A small helical binder faces a mixed chemical problem at this site on an HTH arsR-type domain-containing protein from Bacillota. It has to cover nonpolar side chains spread over several helices and a strand, while accommodating the serines, asparagines and charged groups among them.

Target sequence: MKEVHILNSLEEINIVSDPIRLKIIMTLGTSPKNAQDLSDAIGVSRSKIHYHLKILEQNKIIEVVDTELINGITQKYFLPVAKAFIPNSEIFNKNVEEKVFSFKISGKSYKSFEKELNDLIKKYSQNDDTQESFQVQIYKLS

Starting minibinder, 63 residues: SEMRELLSALRRIAKEMPNPGRRREVLRLIDEAEKVLDETGDDNNPEFQRYLQAIFARSVFPQ

Backbone model:
Amino acid sequence: MKEVHILNSLEEINIVSDPIRLKIIMTLGTSPKNAQDLSDAIGVSRSKIHYHLKILEQNKIIEVVDTELINGITQKYFLPVAKAFIPNSEIFNKNVEEKVFSFKISGKSYKSFEKELNDLIKKYSQNDDTQESFQVQIYKLS
Amino acid sequence: SEMRELLSALRRIAKEMPNPGRRREVLRLIDEAEKVLDETGDDNNPEFQRYLQAIFARSVFPQ
């Protein structure tokens, strides 16, 4: 399970945004569950859960992580592919105002820079509900 | 329109956010973005784009 999965199209966003599919993703969390578990937790028929699980799996939002034989029937256990899902703003907002930093640095100095950047991010990161989410990307241009 | 479909999808995601403060803020931002879009008809409008950016920055599910 990766930390973040980027939603790169309106179709992918629509798939995730369905109220039942959102509840499935949230209910799974980091604990593998089968269709019966999800039906019980969400209060939706197993047939509807199975329908939505198929859509999520086909679109690679969830994956099968285990199977178990229960009463002669194979049960699939699912997890989301990531802990968090983030829509890609660059596809939908071509006039996005961004902070852009350009620099030249040796490969040796870059390793130290990356470590210090990670430490700085940890220093200012807080575990409370008022935090805003930020993303830093670094591209090597040459 | 594709942009209104996007805002509708983001609203559905926001409604299921577990943090009530973030949920309220994202829903408010979507309302403001729709208002600007209704008034201008222009999804390239700078004010609309600022709201859209703020919505995307906060659309981390299920955080």
């Amino acid at each position: 399970m990766k930390e973040v999965h980027i939603l790169n199209s309106l179709e992918e966003i629509n798939i995730v945004s369905d109220p039942i599919r959102l509840k499935i993703i949230m209910t799974l969390g980091t604990s593998p569950k089968n269709a019966q578990d999800l039906s019980d937790a969400i209060g939706v028929s197993r047939s509807k859960i199975h329908y939505h699980l198929k859509i999520l799996e086909q679109n690679k939002i969830i994956e099968v992580v285990d199977t178990e034989l229960i009463n002669g029937i194979t049960q699939k256990y699912f997890l989301p592919v990531a802990k968090a899902f983030i829509p890609n703003s660059e596809i939908f907002n071509k006039n996005v105002e961004e902070k852009v930093f350009s620099f030249k640095i040796s490969g040796k100095s870059y390793k130290s820079f990356e470590k210090e950047l990670n430490d700085l991010i940890k220093k200012y990161s807080q575990n409370d509900d008022t935090q805003e989410s930020f993303q830093v990307q670094i591209y090597k241009l040459s | 329109s594709e942009m209104r479909e996007l805002l509708s999808a983001l609203r559905r995601i926001a409604k299921e956010m577990p943090n009530p403060g973030r949920r309220r803020e994202v829903l408010r931002l979507i309302d403001e973005a729709e208002k600007v879009l209704d008034e201008t008809g222009d999804d390239n409008n700078p004010e609309f784009q600022r709201y859209l950016q703020a919505i995307f920055a906060r659309s981390v599910f299920p955080q």

All structures and binding outcomes here were predicted computationally, and none was measured in an experiment. Each mutant was compared with the parent sequence, meaning the best design up to that point. Target residues are always identified as such, and all others belong to the binder.

## Pro46Glu and Phe56Lys

With Pro46Glu and Phe56Lys, both in helix 3, computed binding went up sharply. Phe56 had lain against target Pro87, Asn88, Ser89 and Phe92. The lysine stayed against target Ser89 and Phe92 and hydrogen-bonded to the serine, while Leu10 and Leu52 also came onto target Phe92. Position 46 made no lasting contact in either form, but the gain could not be assigned to one mutation. Both were carried forward.

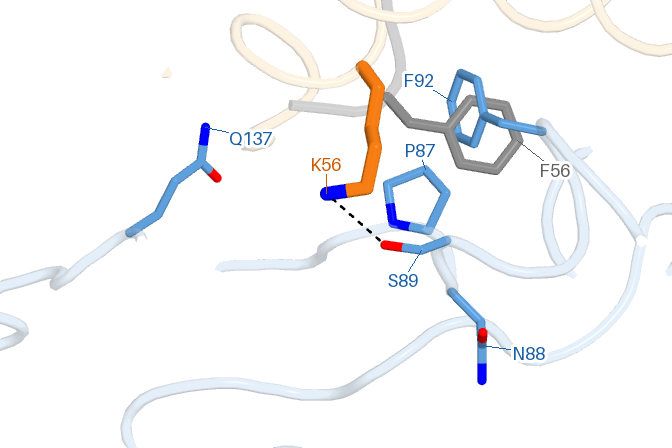
Phe56Lys, with the old side chain gray, the new one orange, and target Pro87, Asn88, Ser89, Phe92 and Gln137 blue. Each close-up shows one of several predicted models, with close polar atoms joined by dashes; the description keeps to bonds found in a majority of the models.

## Glu16Ala and Ser59Phe

Glu16Ala in helix 1 and Ser59Phe in the C-terminal loop were predicted to be helpful together. Position 16 still touched target Leu22, and position 59 target Pro87, so nonpolar side chains plausibly suited these nonpolar partners. Ile13 and Ile55 gained contact with target Val16 and Phe92, respectively, although Phe61 lost some packing. This mutant became the parent sequence.

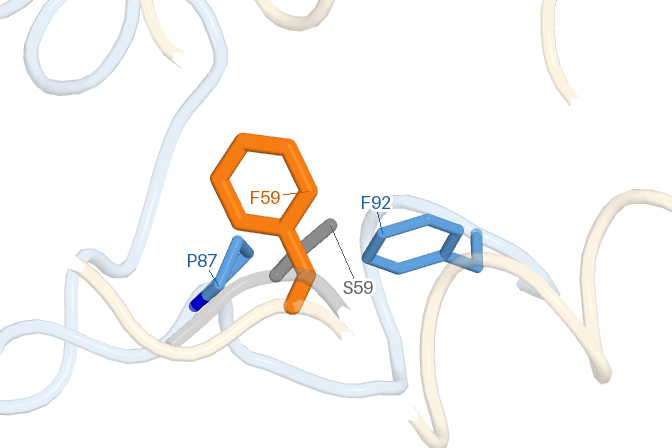
Ser59Phe beside target Pro87 and Phe92.

## Phe61Ile and Gln63Phe

Computed binding went down with the loop mutations Phe61Ile and Gln63Phe. Phe61 had spanned target Leu22, Ile25 and Met26. Isoleucine kept the backbone hydrogen bond to target Phe85 but reached only the leucine of that patch. Phe63 touched target Met26, giving up the glutamine's hydrogen bond to the backbone of target Lys83. Either loss could have mattered, and the parent sequence was kept.

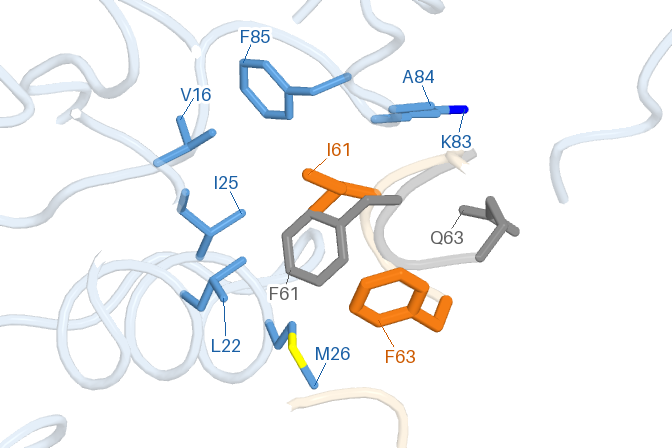
Phe61Ile and Gln63Phe with target Leu22, Ile25, Met26, Lys83 and Phe85.

## Phe59Leu and Phe61Gln

The mutant carrying Phe59Leu and Phe61Gln showed a large fall in computed binding. Neither new residue held a stable contact, so position 59 left target Pro87, and position 61 lost both its nonpolar patch and its backbone bond to target Phe85. Removing both rings probably unseated this stretch of loop.

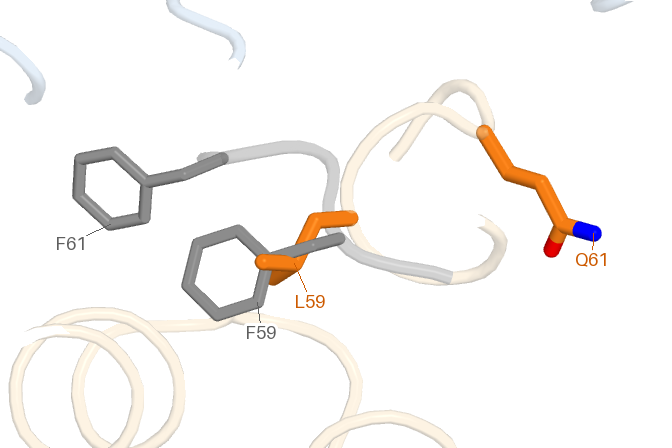
Phe61Gln and Phe59Leu, with the old binder superimposed on the new pose.

## Leu6Gly and Gln49Pro

Leu6Gly in helix 1, paired with Gln49Pro in helix 3, was predicted to be very harmful. Leu6 had rested against target Leu10 and Ile91, whereas glycine only grazed the surface. Position 49 remained marginal, and Lys56 lost its hold on target Ser89. Glycine and proline both tend to destabilize helices, which may have compounded the lost packing.

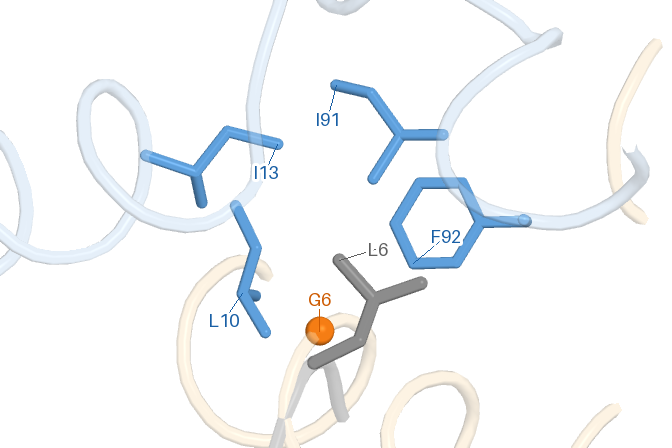
Leu6Gly near target Leu10, Ile13, Ile91 and Phe92.

## Leu6Pro and Gln63Asp

Combining Leu6Pro with Gln63Asp lowered computed binding. Proline preserved the contacts with target Leu10 and Ile91, but it lacks a backbone amide hydrogen and may have strained helix 1. At the C-terminus, aspartate kept neither the hydrogen bond to target Lys83 nor the contact with target Leu141. A new salt bridge from Lys56 to target Glu98 evidently did not compensate.

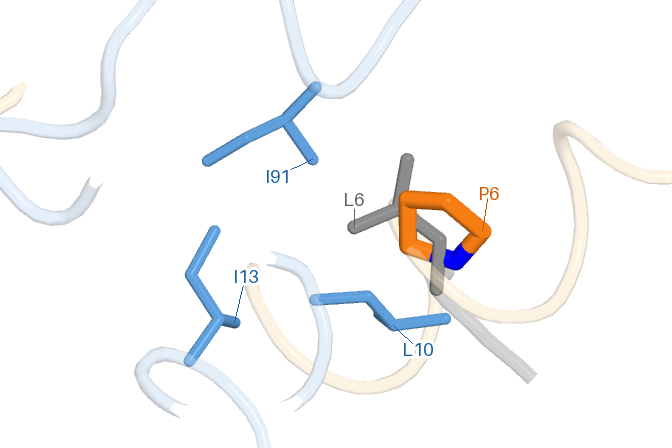
Leu6Pro facing target Leu10, Ile13 and Ile91.

## Glu5Ile and Ala9Val

The helix 1 pair Glu5Ile and Ala9Val was predicted to be harmful. Ala9 had only skimmed the target, and valine pressed against target Leu10, Ile13 and Asn14. Isoleucine at position 5 still met target Leu10 but could not reproduce the glutamate's hydrogen bond to target Asn14. Extra nonpolar bulk seemed a poor exchange beside that polar amide.

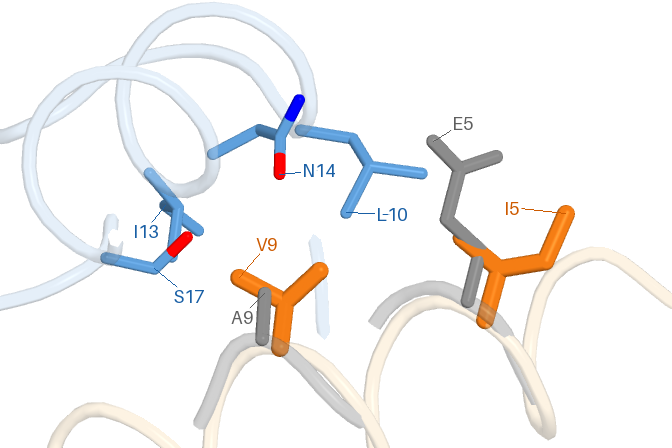
Ala9Val and Glu5Ile alongside target Leu10, Ile13, Asn14 and Ser17.

## Arg58Trp and Pro62Ala

Computed binding dropped steeply with Arg58Trp and Pro62Ala. Arg58, at the end of helix 3, had brushed target Tyr139, and tryptophan found no lasting partner. Pro62 had rested on target Met26, a contact that alanine lacked and Pro18 also lost. The proline's rigidity may have helped shape the loop, though its effect was not isolated.

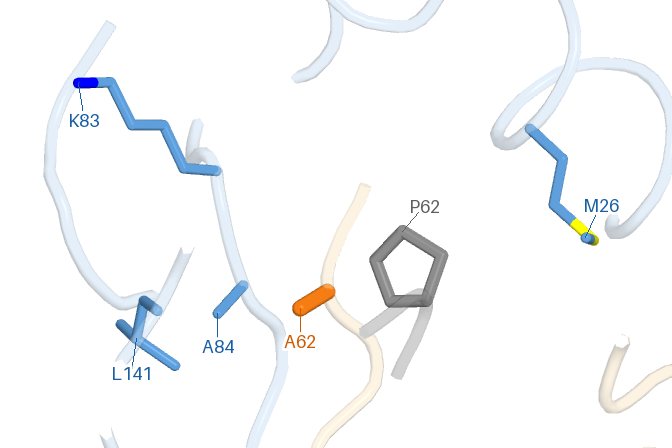
Pro62Ala with target Met26, Lys83, Ala84 and Leu141.

## Leu10Asp and Phe61Val

Leu10Asp with Phe61Val was predicted to be severely harmful. The binder could not be placed reliably, leaving its new contacts unknown. In the parent sequence, Leu10 of helix 1 met target Ile13 and Phe92, an unfavorable setting for a charge. Valine was also probably too short to cover the patch beneath Phe61.

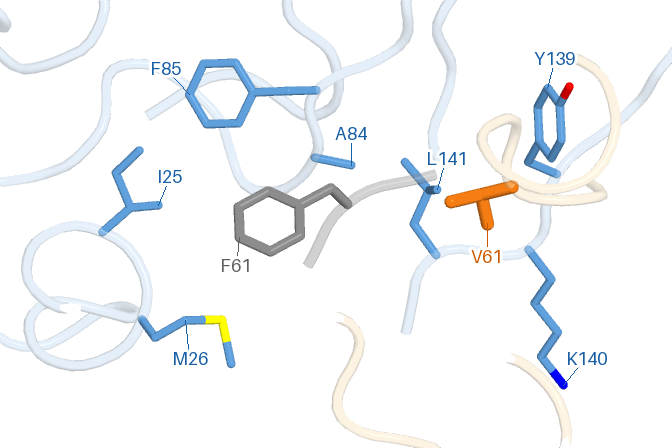
Phe61Val overlaid on the earlier design's pose, near target Ile25, Met26, Ala84 and Phe85.

## Ala16Leu and Pro62Phe

When Ala16Leu and Pro62Phe were introduced, computed binding went far down. Leucine touched target Leu22, as alanine had. Phe62 left target Met26 and made only glancing contact with target Lys83 and Ala84, much as Ala62 had done. This resemblance between a large and a small replacement suggested that proline's shape mattered more than size.

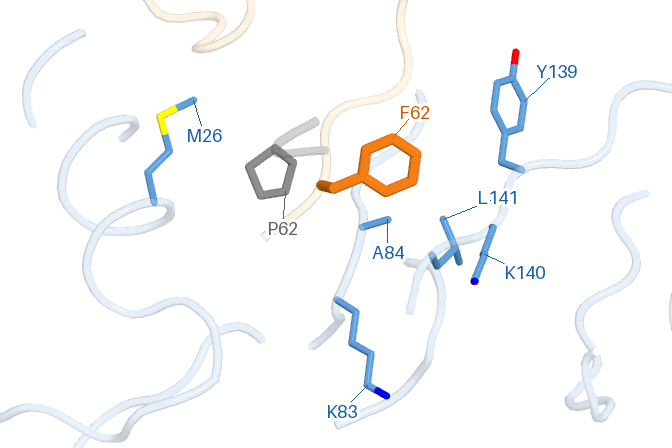
Pro62Phe shown with target Met26, Lys83, Ala84 and Leu141.

## Ala9Asn and Phe61Trp

Ala9Asn and Phe61Trp together reduced computed binding greatly. The local contacts did not explain this: tryptophan kept the phenylalanine's partners and added packing against target Val16 and Phe85, while Asn9 hydrogen-bonded to target Ser17. However, Glu5 and Arg12 lost their hydrogen bonds to target Asn14 and Ser17, respectively, so the larger residues may have displaced helix 1.

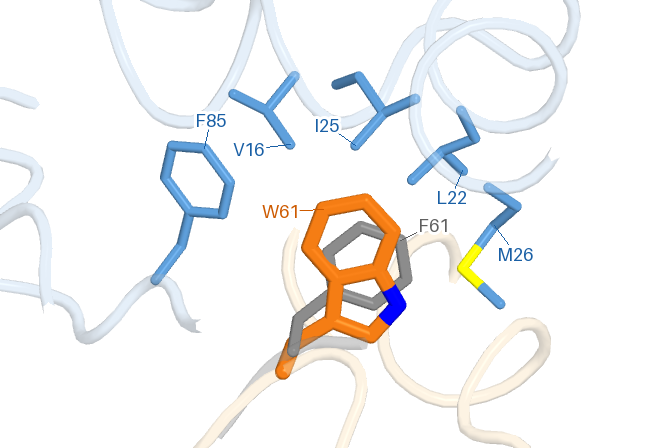
Phe61Trp among target Val16, Leu22, Ile25, Met26 and Phe85.

## Lys56Ala and Phe61Met

The combination of Lys56Ala and Phe61Met was predicted to be strongly harmful. Alanine stayed against target Phe92 but lost the lysine's hydrogen bonds to target Ser89 and Gln137. Methionine kept the backbone bond to target Phe85 and lay against that residue, leaving target Leu22, Ile25 and Met26. A flexible chain apparently could not stand in for the flat ring.

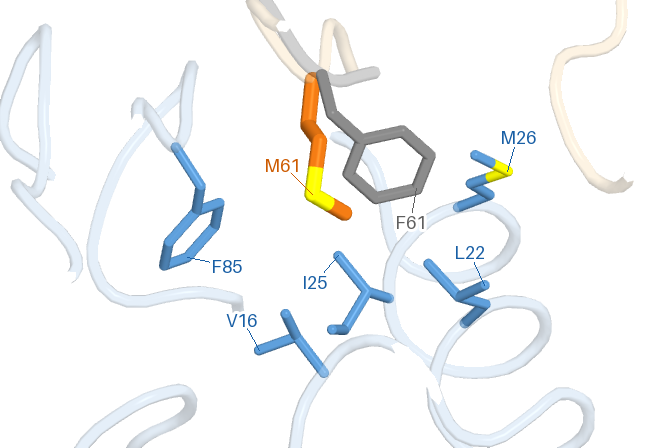
Phe61Met with target Val16, Leu22, Ile25, Met26 and Phe85.

## Gln53Met and Lys56Ala

Gln53Met with Lys56Ala was predicted to be harmless, leaving binding about level, and was not adopted. Ala56 again lacked the lysine's hydrogen bonds, while position 53 in helix 3 traded a faint contact with target Asn93 for packing against target Val96. Unless Met53 made up for them, those bonds were dispensable, which pointed to Phe61Met as the likelier problem in the preceding mutant.

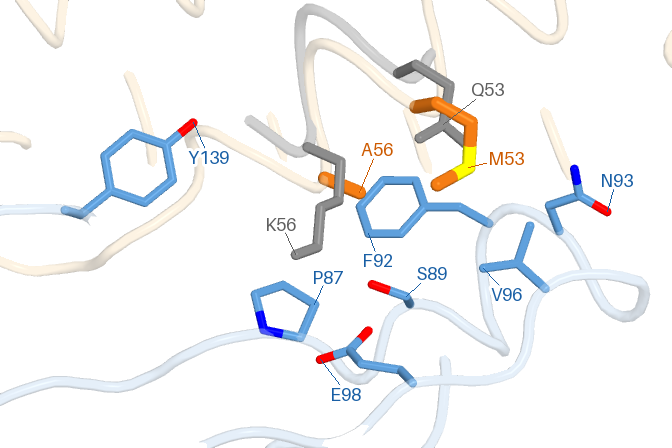
Lys56Ala and Gln53Met near target Ser89, Phe92, Asn93 and Val96.

## Arg12Tyr and Phe59Ile

A large decline in computed binding followed Arg12Tyr and Phe59Ile. In helix 1, tyrosine lay against target Ser17 and Pro19 without the arginine's hydrogen bond to the serine. Ile59 still met target Pro87, but Ile55 came off target Phe92 and Gln63 lost its bond to target Lys83. The missing polar contacts, the branched loop residue or both could have been responsible.

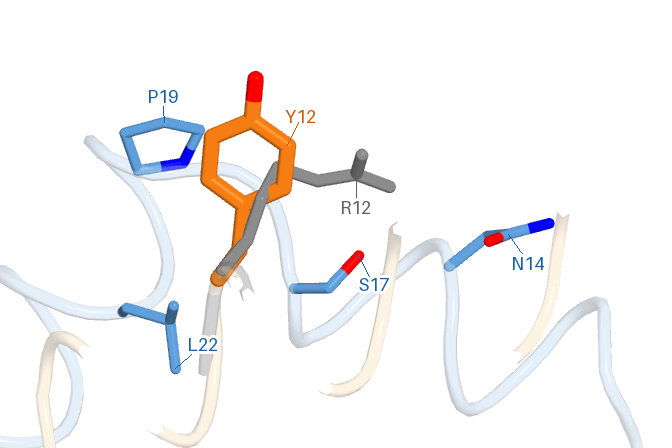
Arg12Tyr beside target Asn14, Ser17, Pro19 and Leu22.

## Leu6Gly and Leu52Pro

Leu6Gly and Leu52Pro sent computed binding sharply down. Gly6 retained only a trace of contact with target Leu10. Pro52 still touched target Phe92, but its neighbors Ile55 and Lys56 no longer did, consistent with proline distorting helix 3.

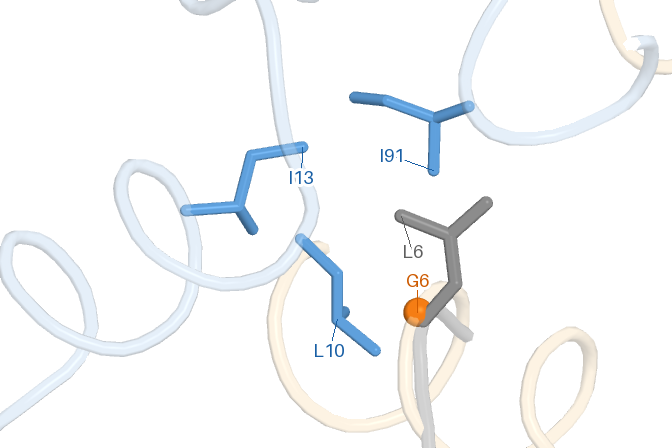
Leu6Gly opposite target Leu10, Ile13 and Ile91.

## Asn44Glu and Gln49Arg

Computed binding was essentially unchanged by Asn44Glu and Gln49Arg, so the parent sequence stayed. Loop position 44 had no persistent partner before or after. Arg49 replaced a glancing contact with a hydrogen bond to the backbone of target Phe92, perhaps worth little at the rim of the interface, where water competes.

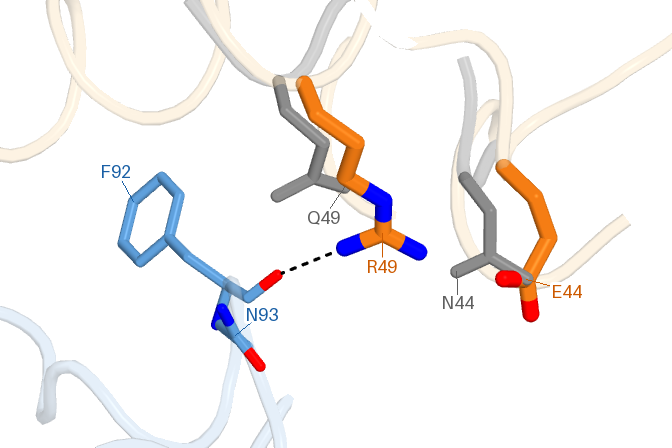
Gln49Arg and Asn44Glu, with target Phe92 and Asn93.

## Glu2Gly and Ile13Asn

Glu2Gly and Ile13Asn, both in helix 1, were predicted to be highly harmful. No dependable binding arrangement emerged, so only the old contacts offered clues. Glu2 had formed a salt bridge with target Lys94, and Ile13 had nestled against target Val16, Ser17 and Leu22. A polar amide probably suited that largely nonpolar spot poorly.

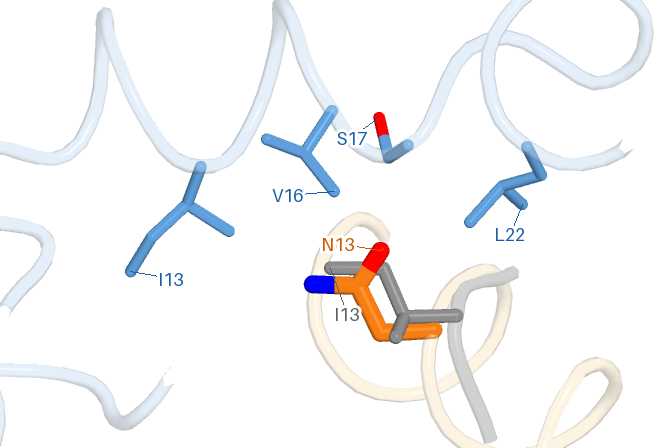
Ile13Asn placed on the earlier design's pose, with target Ile13, Val16, Ser17 and Leu22.

## Arg12Phe and Lys56Phe

With Arg12Phe and Lys56Phe, computed binding fell a long way, and the binder's position became uncertain. Phenylalanine could supply neither the hydrogen bond from Arg12 to target Ser17 nor those from Lys56 to target Ser89 and Gln137. The result fitted the earlier gain when Phe56 was replaced, without separating the two mutations.

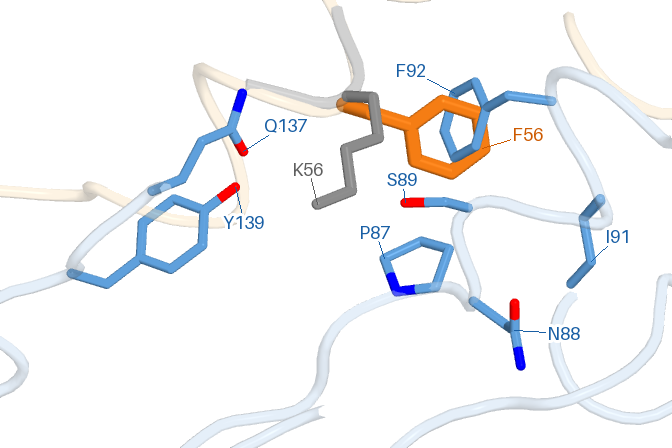
Lys56Phe superimposed on the earlier design's pose, near target Pro87, Ser89, Phe92 and Gln137.

## Phe59Met and Val60Arg

The loop mutations Phe59Met and Val60Arg were predicted to be very harmful. Methionine maintained contact with target Pro87. Val60 had sat against target Ile86 and Tyr139; arginine kept the former, reached target Ala84 and Leu141, and hydrogen-bonded to that leucine's backbone. Ala57 lost its backbone bond to target Tyr139. A long, charged side chain may have disturbed this mostly nonpolar region, and losing the ring at 59 may have added to the cost.

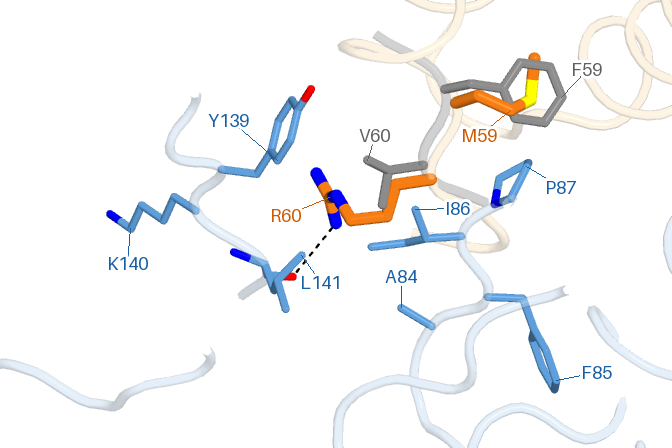
Val60Arg and Phe59Met with target Ala84, Ile86, Pro87, Tyr139 and Leu141.

## The resulting design

The best design was the second mutant, carrying Glu16Ala, Pro46Glu, Phe56Lys and Ser59Phe. Its computed binding was far above that of the start, and its interface was predicted with confidence.

Final sequence: SEMRELLSALRRIAKAMPNPGRRREVLRLIDEAEKVLDETGDDNNEEFQRYLQAIKARFVFPQ

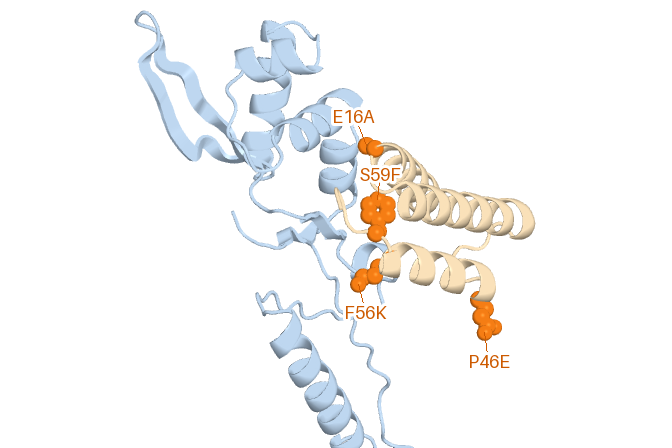
The whole final complex, with the target pale blue, the binder pale orange and side chains that differ from the start as orange spheres.

## What the predictions favored

Because mutations came in pairs, preferences at single positions remained inferences. The best supported was phenylalanine at 61, covering target Leu22, Ile25 and Met26 while its backbone paired with target Phe85. Every mutant that replaced it fared worse, whether the substitute was smaller, larger or polar. Around it, the predictions favored an aromatic ring at 59 against target Pro87, a compact nonpolar residue at 60 against target Ile86, and proline at 62.

On the helices, they favored aliphatic side chains at 6, 10 and 13, with Leu52 and Ile55 joining Leu10 around target Phe92, and small residues at 9 and 16. Glu5, Arg12 and Gln63 supplied hydrogen bonds to target Asn14, Ser17 and Lys83, respectively. Position 56 accepted lysine, or alanine alongside Met53, and peripheral positions 44 and 49 tolerated charged replacements.

The predictions disfavored glycine or proline at helical contact positions, polar or charged groups on the nonpolar patches, aromatic rings at 12 and 56, and added bulk that gained local contacts at the expense of existing hydrogen bonds.